A helical minibinder for a DUF2059 domain-containing protein

The target is a DUF2059 domain-containing protein from Rhodospirillales. Its binding site is a helical surface where small and hydrophobic side chains lie among polar groups and several arginines.

Target sequence: MAAAAVAALTVVAFAPQAANAACAPTDDFAGVRLPTTCLSPDESQAVQMRMFRAELAVAALSCQQQSQYNTVVTRHQDELVREGRALRGIFQRVYRAGAERELNRFITHLANRASLKRLTQPTYCQTMARVFREAQAQPRQSLLAYIQGVPTTTSMMASATPPPSAQALAAMDTAAGKSGKPVLDD

Starting sequence of the 90-residue binder: MNDPNLTDEERRKKVIAAYEKTAAEMIKDYKEELKKQNLSEEEKNKQLQQLGIQLFLIGENYYEKFGVSNPLNKKEMKKAMDRVEKKIKS

A model of the two together, with the target as the first chain:
Amino acid sequence: MAAAAVAALTVVAFAPQAANAACAPTDDFAGVRLPTTCLSPDESQAVQMRMFRAELAVAALSCQQQSQYNTVVTRHQDELVREGRALRGIFQRVYRAGAERELNRFITHLANRASLKRLTQPTYCQTMARVFREAQAQPRQSLLAYIQGVPTTTSMMASATPPPSAQALAAMDTAAGKSGKPVLDD
Amino acid sequence: MNDPNLTDEERRKKVIAAYEKTAAEMIKDYKEELKKQNLSEEEKNKQLQQLGIQLFLIGENYYEKFGVSNPLNKKEMKKAMDRVEKKIKS
């Protein structure tokens, strides 16, 4: 029965928080350079949400999927705003007076990275059309759970089997990780 | 939150002003960088499109910062983004 496991989890929950600051290394986010070497779990999920949002925005503007983008962000607005405030808090903690400038630089870096994926992956727009449908199908407040099945964007956690869109997107992440610079090829 | 006494209209005006100031700085830097590069017109247009994507994402981030209700699809933010996009082409 689960009684012993529940007790063990309770004890473990106290110990890890004391040990650490529960940090994640910044390099774990597909090569994206972050403003600190240590993020809490809540901070890490804010970064993940912003990376996903950059992918959606590039698809909206580069694949003519603006209505799908608007549908997803309207459905999940409260969650997106909450996670965006958390992201802004990271930059305020690390940079203080320079926080706004560095957050804008980070956002442009994510936009450039997502645009490179769009330009180098021939199935990007078709994959993102499926991602938009899957993201809209998520219950409110559940977009982050959908994302956390894959480091950047995915529908895997909505399905018992890995969907083709999630596999194709993961392969794109490998190619896109080589450059953060703007790419001119549309 | 900066000032809890602000009305929604005052917050919207602050969001638009902050966005347009940031956008003007980015457009200035973009144009200065283009002077350093001997790019074809096609290459310039591709960089202009990328700047537009960056400014779109930054604009939505400004709405989040000022706590404006339903910020991602507001007509006022779209108008501001359209104004900035027109300035990019000038």
């Amino acid at each position: 029965m689960a009684a012993a496991a529940v007790a063990a989890l309770t004890v473990v929950a106290f110990a890890p928080q004391a040990a650490n600051a529960a940090c994640a290394p910044t390099d774990d986010f597909a090569g994206v350079r972050l403003p600190t070497t240590c993020l809490s779990p809540d901070e890490s999920q804010a970064v993940q949400m912003r990376m996903f949002r950059a992918e959606l925005a590039v698809a909206a503007l580069s694949c003519q999927q603006q209505s799908q983008y608007n549908t997803v962000v309207t459905r999940h607005q409260d969650e997106l705003v909450r996670e965006g405030r958390a992201l802004r808090g990271i930059f305020q903690r690390v940079y203080r007076a320079g926080a706004e400038r560095e957050l804008n630089r980070f956002i442009t870096h994510l936009a450039n990275r997502a645009s490179l994926k769009r330009l180098t992956q021939p199935t990007y727009c078709q994959t993102m059309a499926r991602v938009f449908r899957e993201a809209q199908a998520q219950p409110r407040q559940s977009l982050l759970a959908y994302i956390q099945g894959v480091p950047t964007t995915t529908s895997m956690m909505a399905s018992a089997t890995p969907p083709p869109s999630a596999q194709a997107l993961a392969a794109m992440d490998t190619a896109a990780g080589k450059s953060g610079k703007p790419v001119l090829d549309d | 939150m900066n000032d809890p006494n602000l009305t929604d209209e005052e917050r919207r005006k602050k969001v638009i002003a902050a966005y347009e100031k940031t956008a003007a700085e980015m457009i200035k830097d973009y144009k200065e960088e283009l002077k350093k590069q001997n790019l074809s017109e096609e290459e310039k247009n591709k960089q202009l499109q990328q700047l537009g994507i960056q400014l779109f994402l930054i604009g939505e981030n400004y709405y989040e910062k000022f706590g404006v209700s339903n910020p991602l699809n507001k007509k006022e933010m779209k108008k501001a983004m359209d104004r900035v996009e027109k300035k990019i082409k000038s």

The binder lays its second helix across the site, which includes target residues Arg53, Leu61, Tyr69, Arg88, Ile107 and Asn112. Each candidate carries one mutation and is compared with the parent sequence, meaning the best design up to that point. All structures and changes in binding are computed predictions, and none has been checked by measurement.

1. L72P puts proline in binder helix 3, where Leu72 has no stable contact with the target. Set against the parent sequence, the variant is predicted to be an equivalent binder and is not kept. The binder shifts on the target, and Pro72 only grazes target Asn70, suggesting that this side chain contributes little.

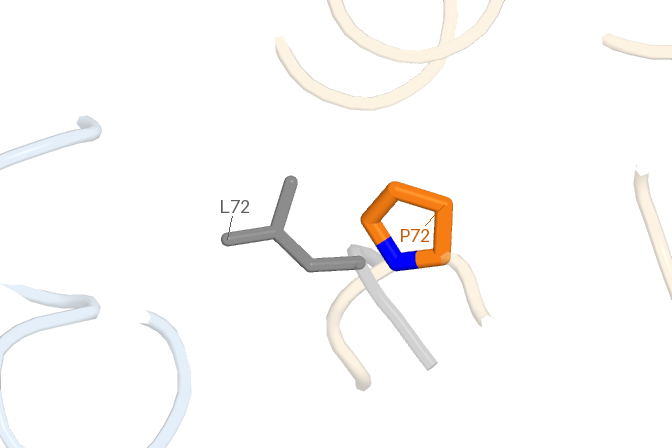
L72P, with the old binder laid onto the new pose and no target residue near enough to draw; close-ups show the old side chain in gray, the new in orange and target residues in blue. Throughout, dashed lines are the polar contacts of just the one model drawn; only those that persist from model to model count as bonds in the text.

2. E60R reverses the charge of Glu60 in binder helix 2, which forms a salt bridge with target Arg53 and both hydrogen-bonds to and rests against target Tyr69. The complex is predicted to be far looser, and Glu60 stays. The variant cannot be placed reliably, so its contacts are unknown, but repulsion from Arg53 is a plausible cause.

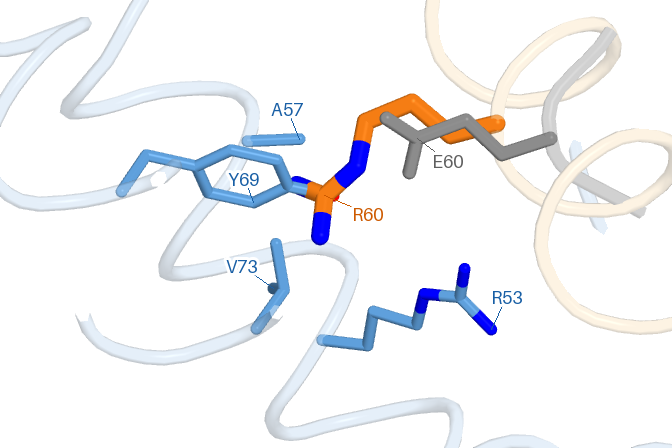
E60R laid onto the parent's pose, with target Arg53, Ala57, Tyr69 and Val73.

3. F56I replaces a helix 2 aromatic ring that lies against target Ala57, Leu61 and Tyr69. In the model the mutation appears detrimental to binding, and it is dropped. Ile56 reaches only Leu61, so the smaller, branched side chain probably cannot span this patch.

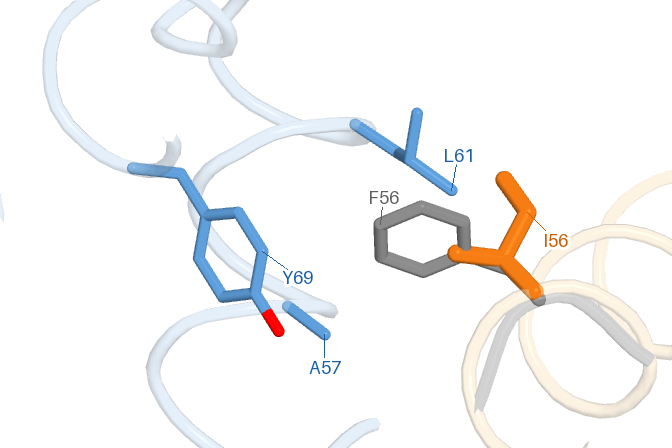
F56I with target Ala57, Leu61 and Tyr69.

4. E43V exchanges a helix 2 glutamate that makes no lasting target contact for valine. The predicted grip on the target neither tightens nor loosens, and the parent sequence stands. Although the binder repositions, Val43 is also unengaged, which may explain the indifference.

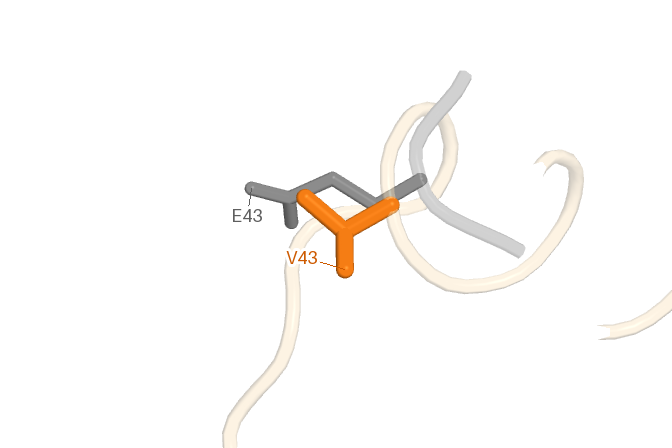
E43V, with the old binder laid onto the new pose and no target residue in range.

5. Y30K places lysine in binder helix 1, where Tyr30 has no persistent target contact. Predicted affinity is higher, and this candidate becomes the parent sequence. Lys30 does not engage the target either. Elsewhere, binder Ser69 gains hydrogen bonds to target Arg53 and Val73 and packing against Gln77, while binder Asn61 loses its backbone hydrogen bond to target Arg88. The benefit is presumably indirect, perhaps arising from how the binder's helices settle together.

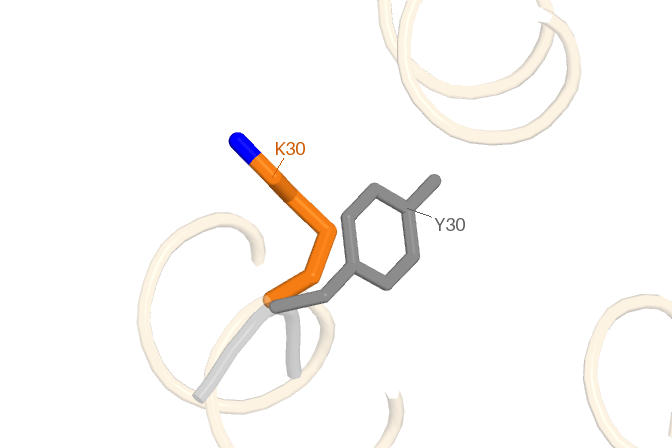
Y30K, with no target residue close enough to draw.

6. M26V shortens Met26 of binder helix 1, which only brushes target Thr108. Compared with the parent sequence, the variant is a far weaker predicted binder and is discarded. Val26 has no stable target contact, and among other rearrangements binder Ile58 leaves target Ile107 and binder Glu64 loses a salt bridge to target Arg88. Methionine may help to position the binding helix.

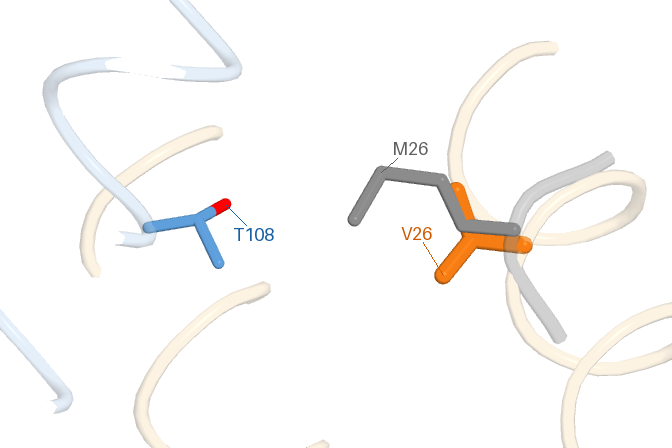
M26V with target Thr108.

7. M26R replaces the same methionine, lightly touching target Thr108, with a long, charged side chain. The complex is expected to be much looser, so Met26 remains. Arg26 hydrogen-bonds to Thr108, but binder Ser69 loses its hold on target Arg53, Val73 and Leu80. Together with M26V, this suggests a need for a side chain that is both flexible and nonpolar, although the contacts do not explain the size of either loss.

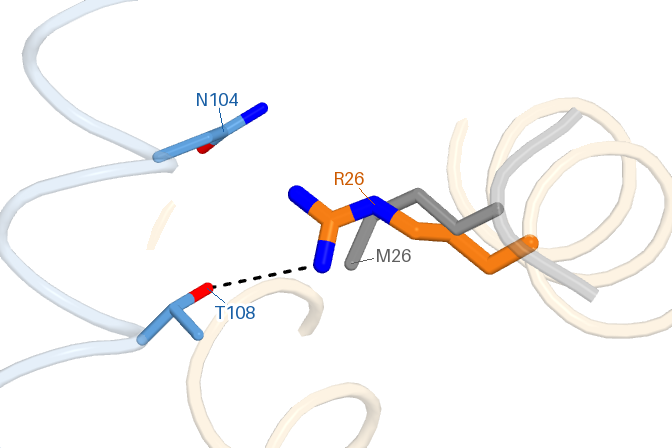
M26R with target Asn104 and Thr108.

8. Q50K alters Gln50 in binder helix 2, which hydrogen-bonds to target Asn112, Ser115 and the backbone of Ala111. The mutation appears strongly detrimental to modelled binding and is rejected. Lys50 merely leans on Asn112. An amide both donates and accepts hydrogen bonds, whereas lysine only donates, which probably explains why the network disappears.

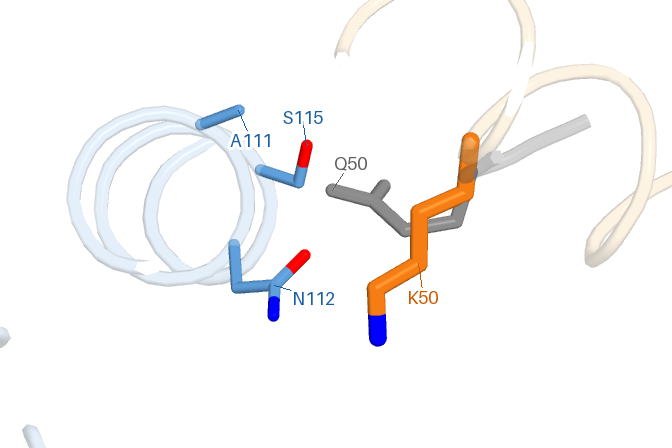
Q50K with target Ala111, Asn112 and Ser115.

9. E64T changes Glu64 in binder helix 2, which here forms salt bridges with target Arg50, Arg53 and Arg88 and lies against Val81. The computed grip loosens, and glutamate is retained. Thr64 touches only target Gly84, and binder Lys65 now sits near the like-charged target Arg88. Lost charge, lost reach or both could be responsible.

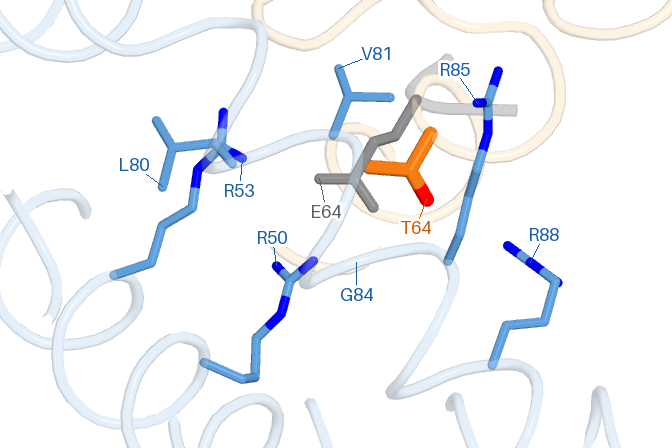
E64T with target Arg50, Arg53, Val81, Gly84 and Arg88.

10. G67D puts aspartate in a binder loop, where Gly67 skims target Gln77 and Val81. Computed affinity is higher, making Y30K/G67D the parent sequence. Asp67 has no lasting target contact. Binder Asn61 and Glu64 gain backbone hydrogen bonds to target Arg88 and Arg85, respectively, and Asn61 meets target Leu103, while the Glu64 salt bridge to Arg88 and hydrogen bonds from binder Ser69 are lost. Aspartate may restrain the loop or complement the site's positive charge.

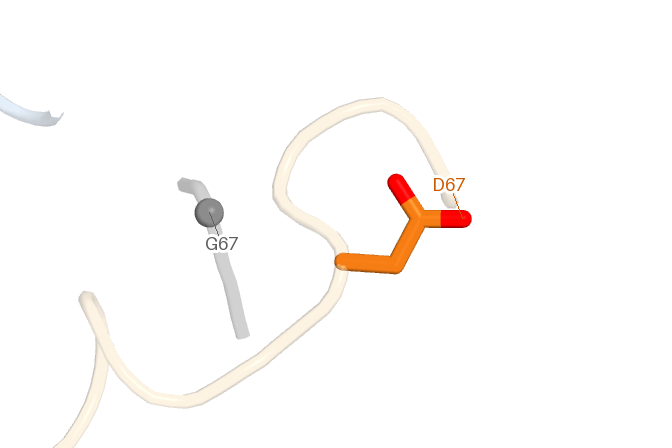
G67D, with the old binder laid onto the new pose and no target residue near enough to show.

11. Q54L removes a helix 2 amide that rests on target Thr108 and hydrogen-bonds to Asn112. Set against the parent sequence, the variant is predicted to bind far more weakly and is not kept. Leu54 contacts target Ile107, Thr108 and Leu184, but this added packing apparently cannot repay the lost hydrogen bond.

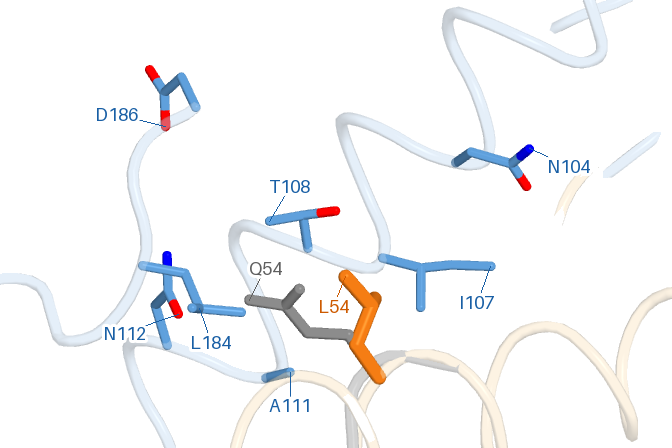
Q54L with target Ile107, Thr108, Asn112 and Leu184.

12. K65M neutralizes Lys65 in binder helix 2, which forms a salt bridge with target Glu100 while lying against the positive target Arg88. The modelled complex is about as tight as before, and lysine stays. Met65 still contacts Arg88, so the loss of an attraction may be offset by relief of a repulsion.

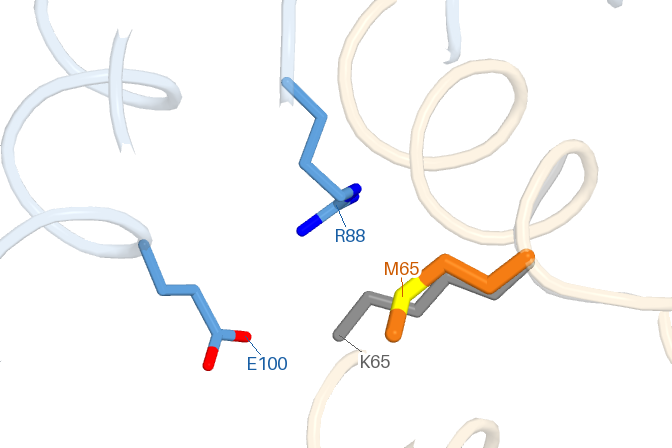
K65M with target Arg88 and Glu100.

13. I53Y enlarges a helix 2 isoleucine that touches target Leu61. The mutation appears inconsequential for predicted binding and is not carried forward. Binder Tyr53 covers target Val58, Leu61 and Ser62, and the binder shifts. The cost of accommodating the ring may cancel the value of broader contact.

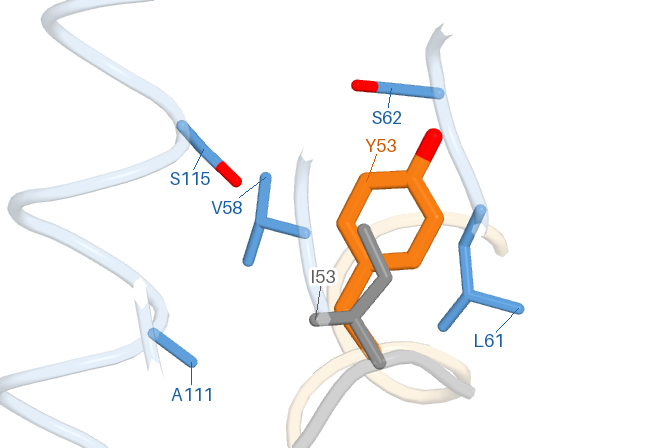
I53Y with target Val58, Leu61 and Ser62.

14. E64M returns to binder Glu64, which now pairs with target Arg53, rests on Val81 and hydrogen-bonds through its backbone to Arg85. The predicted grip is essentially unchanged, and the parent sequence stands. Met64 keeps the Val81 and Arg85 contacts and adds target Gly84, while binder Glu60 gains a salt bridge to target Arg50. Reach may therefore matter more than charge here, although E64T was made in a different parent.

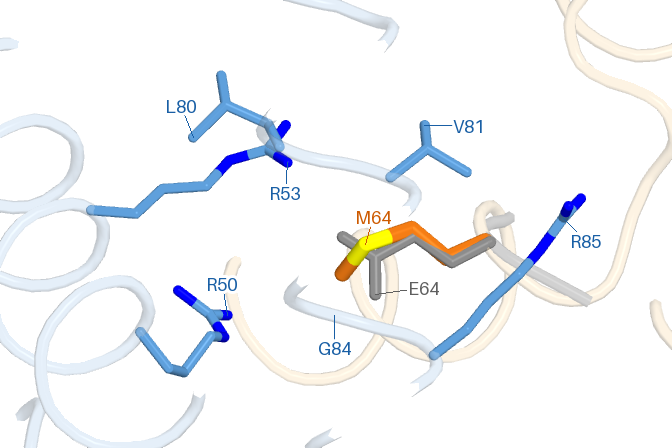
E64M with target Arg50, Arg53, Val81, Gly84 and Arg85.

15. L72K introduces a charge at binder Leu72 in helix 3, still without a stable target contact. Predicted affinity is similar, and leucine remains. Lys72 is equally uninvolved, consistent with the tolerance of proline at this position.

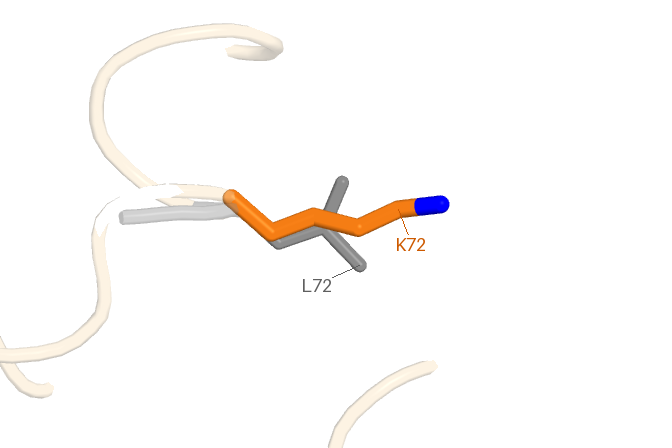
L72K, with no target residue within drawing distance.

16. I58L moves the branch point of a helix 2 side chain lying against target Asn104 and Ile107. The variant is expected to bind about as well as the parent sequence and is not adopted. Leu58 keeps the same partners, so either hydrophobic shape seems to fit.

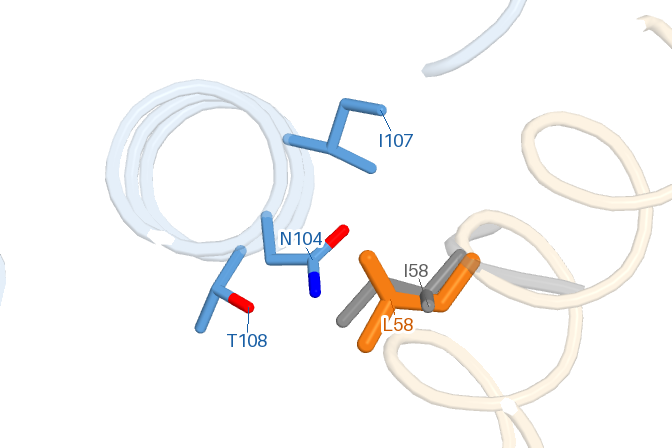
I58L with target Asn104, Ile107 and Thr108.

The best design overall is Y30K/G67D. It is predicted to bind far better than the starting design, and its interface is modelled with confidence.

Final sequence: MNDPNLTDEERRKKVIAAYEKTAAEMIKDKKEELKKQNLSEEEKNKQLQQLGIQLFLIGENYYEKFDVSNPLNKKEMKKAMDRVEKKIKS

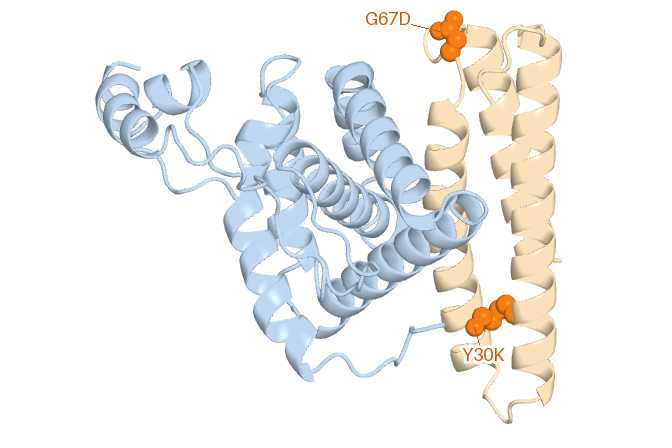
The final complex, with the target in pale blue, the binder in pale orange and the Y30K/G67D side chains as orange spheres.

The predictions favor a binder whose second helix carries the interface, matching the site's chemistry patch by patch. Glutamines at binder positions 50 and 54 supply hydrogen bonds around target Asn112, an aromatic ring at 56 spans target Ala57, Leu61 and Tyr69, and an acid at 60 pairs with target Arg53. Position 64 favors a long side chain that reaches target Val81, charged or not, while 53, 58 and 65 accept the tested alternatives that preserve packing. Binder Leu57, Asn61 and Tyr62 also contact the target, but their preferences are untested.

Away from direct contact, the predictions favor methionine at binder position 26, lysine at 30 and aspartate at 67. The changes to avoid are a positive charge at 60, loss of the amide at 50 or 54, smaller branched residues at 26, 56 or 64, and arginine at 26.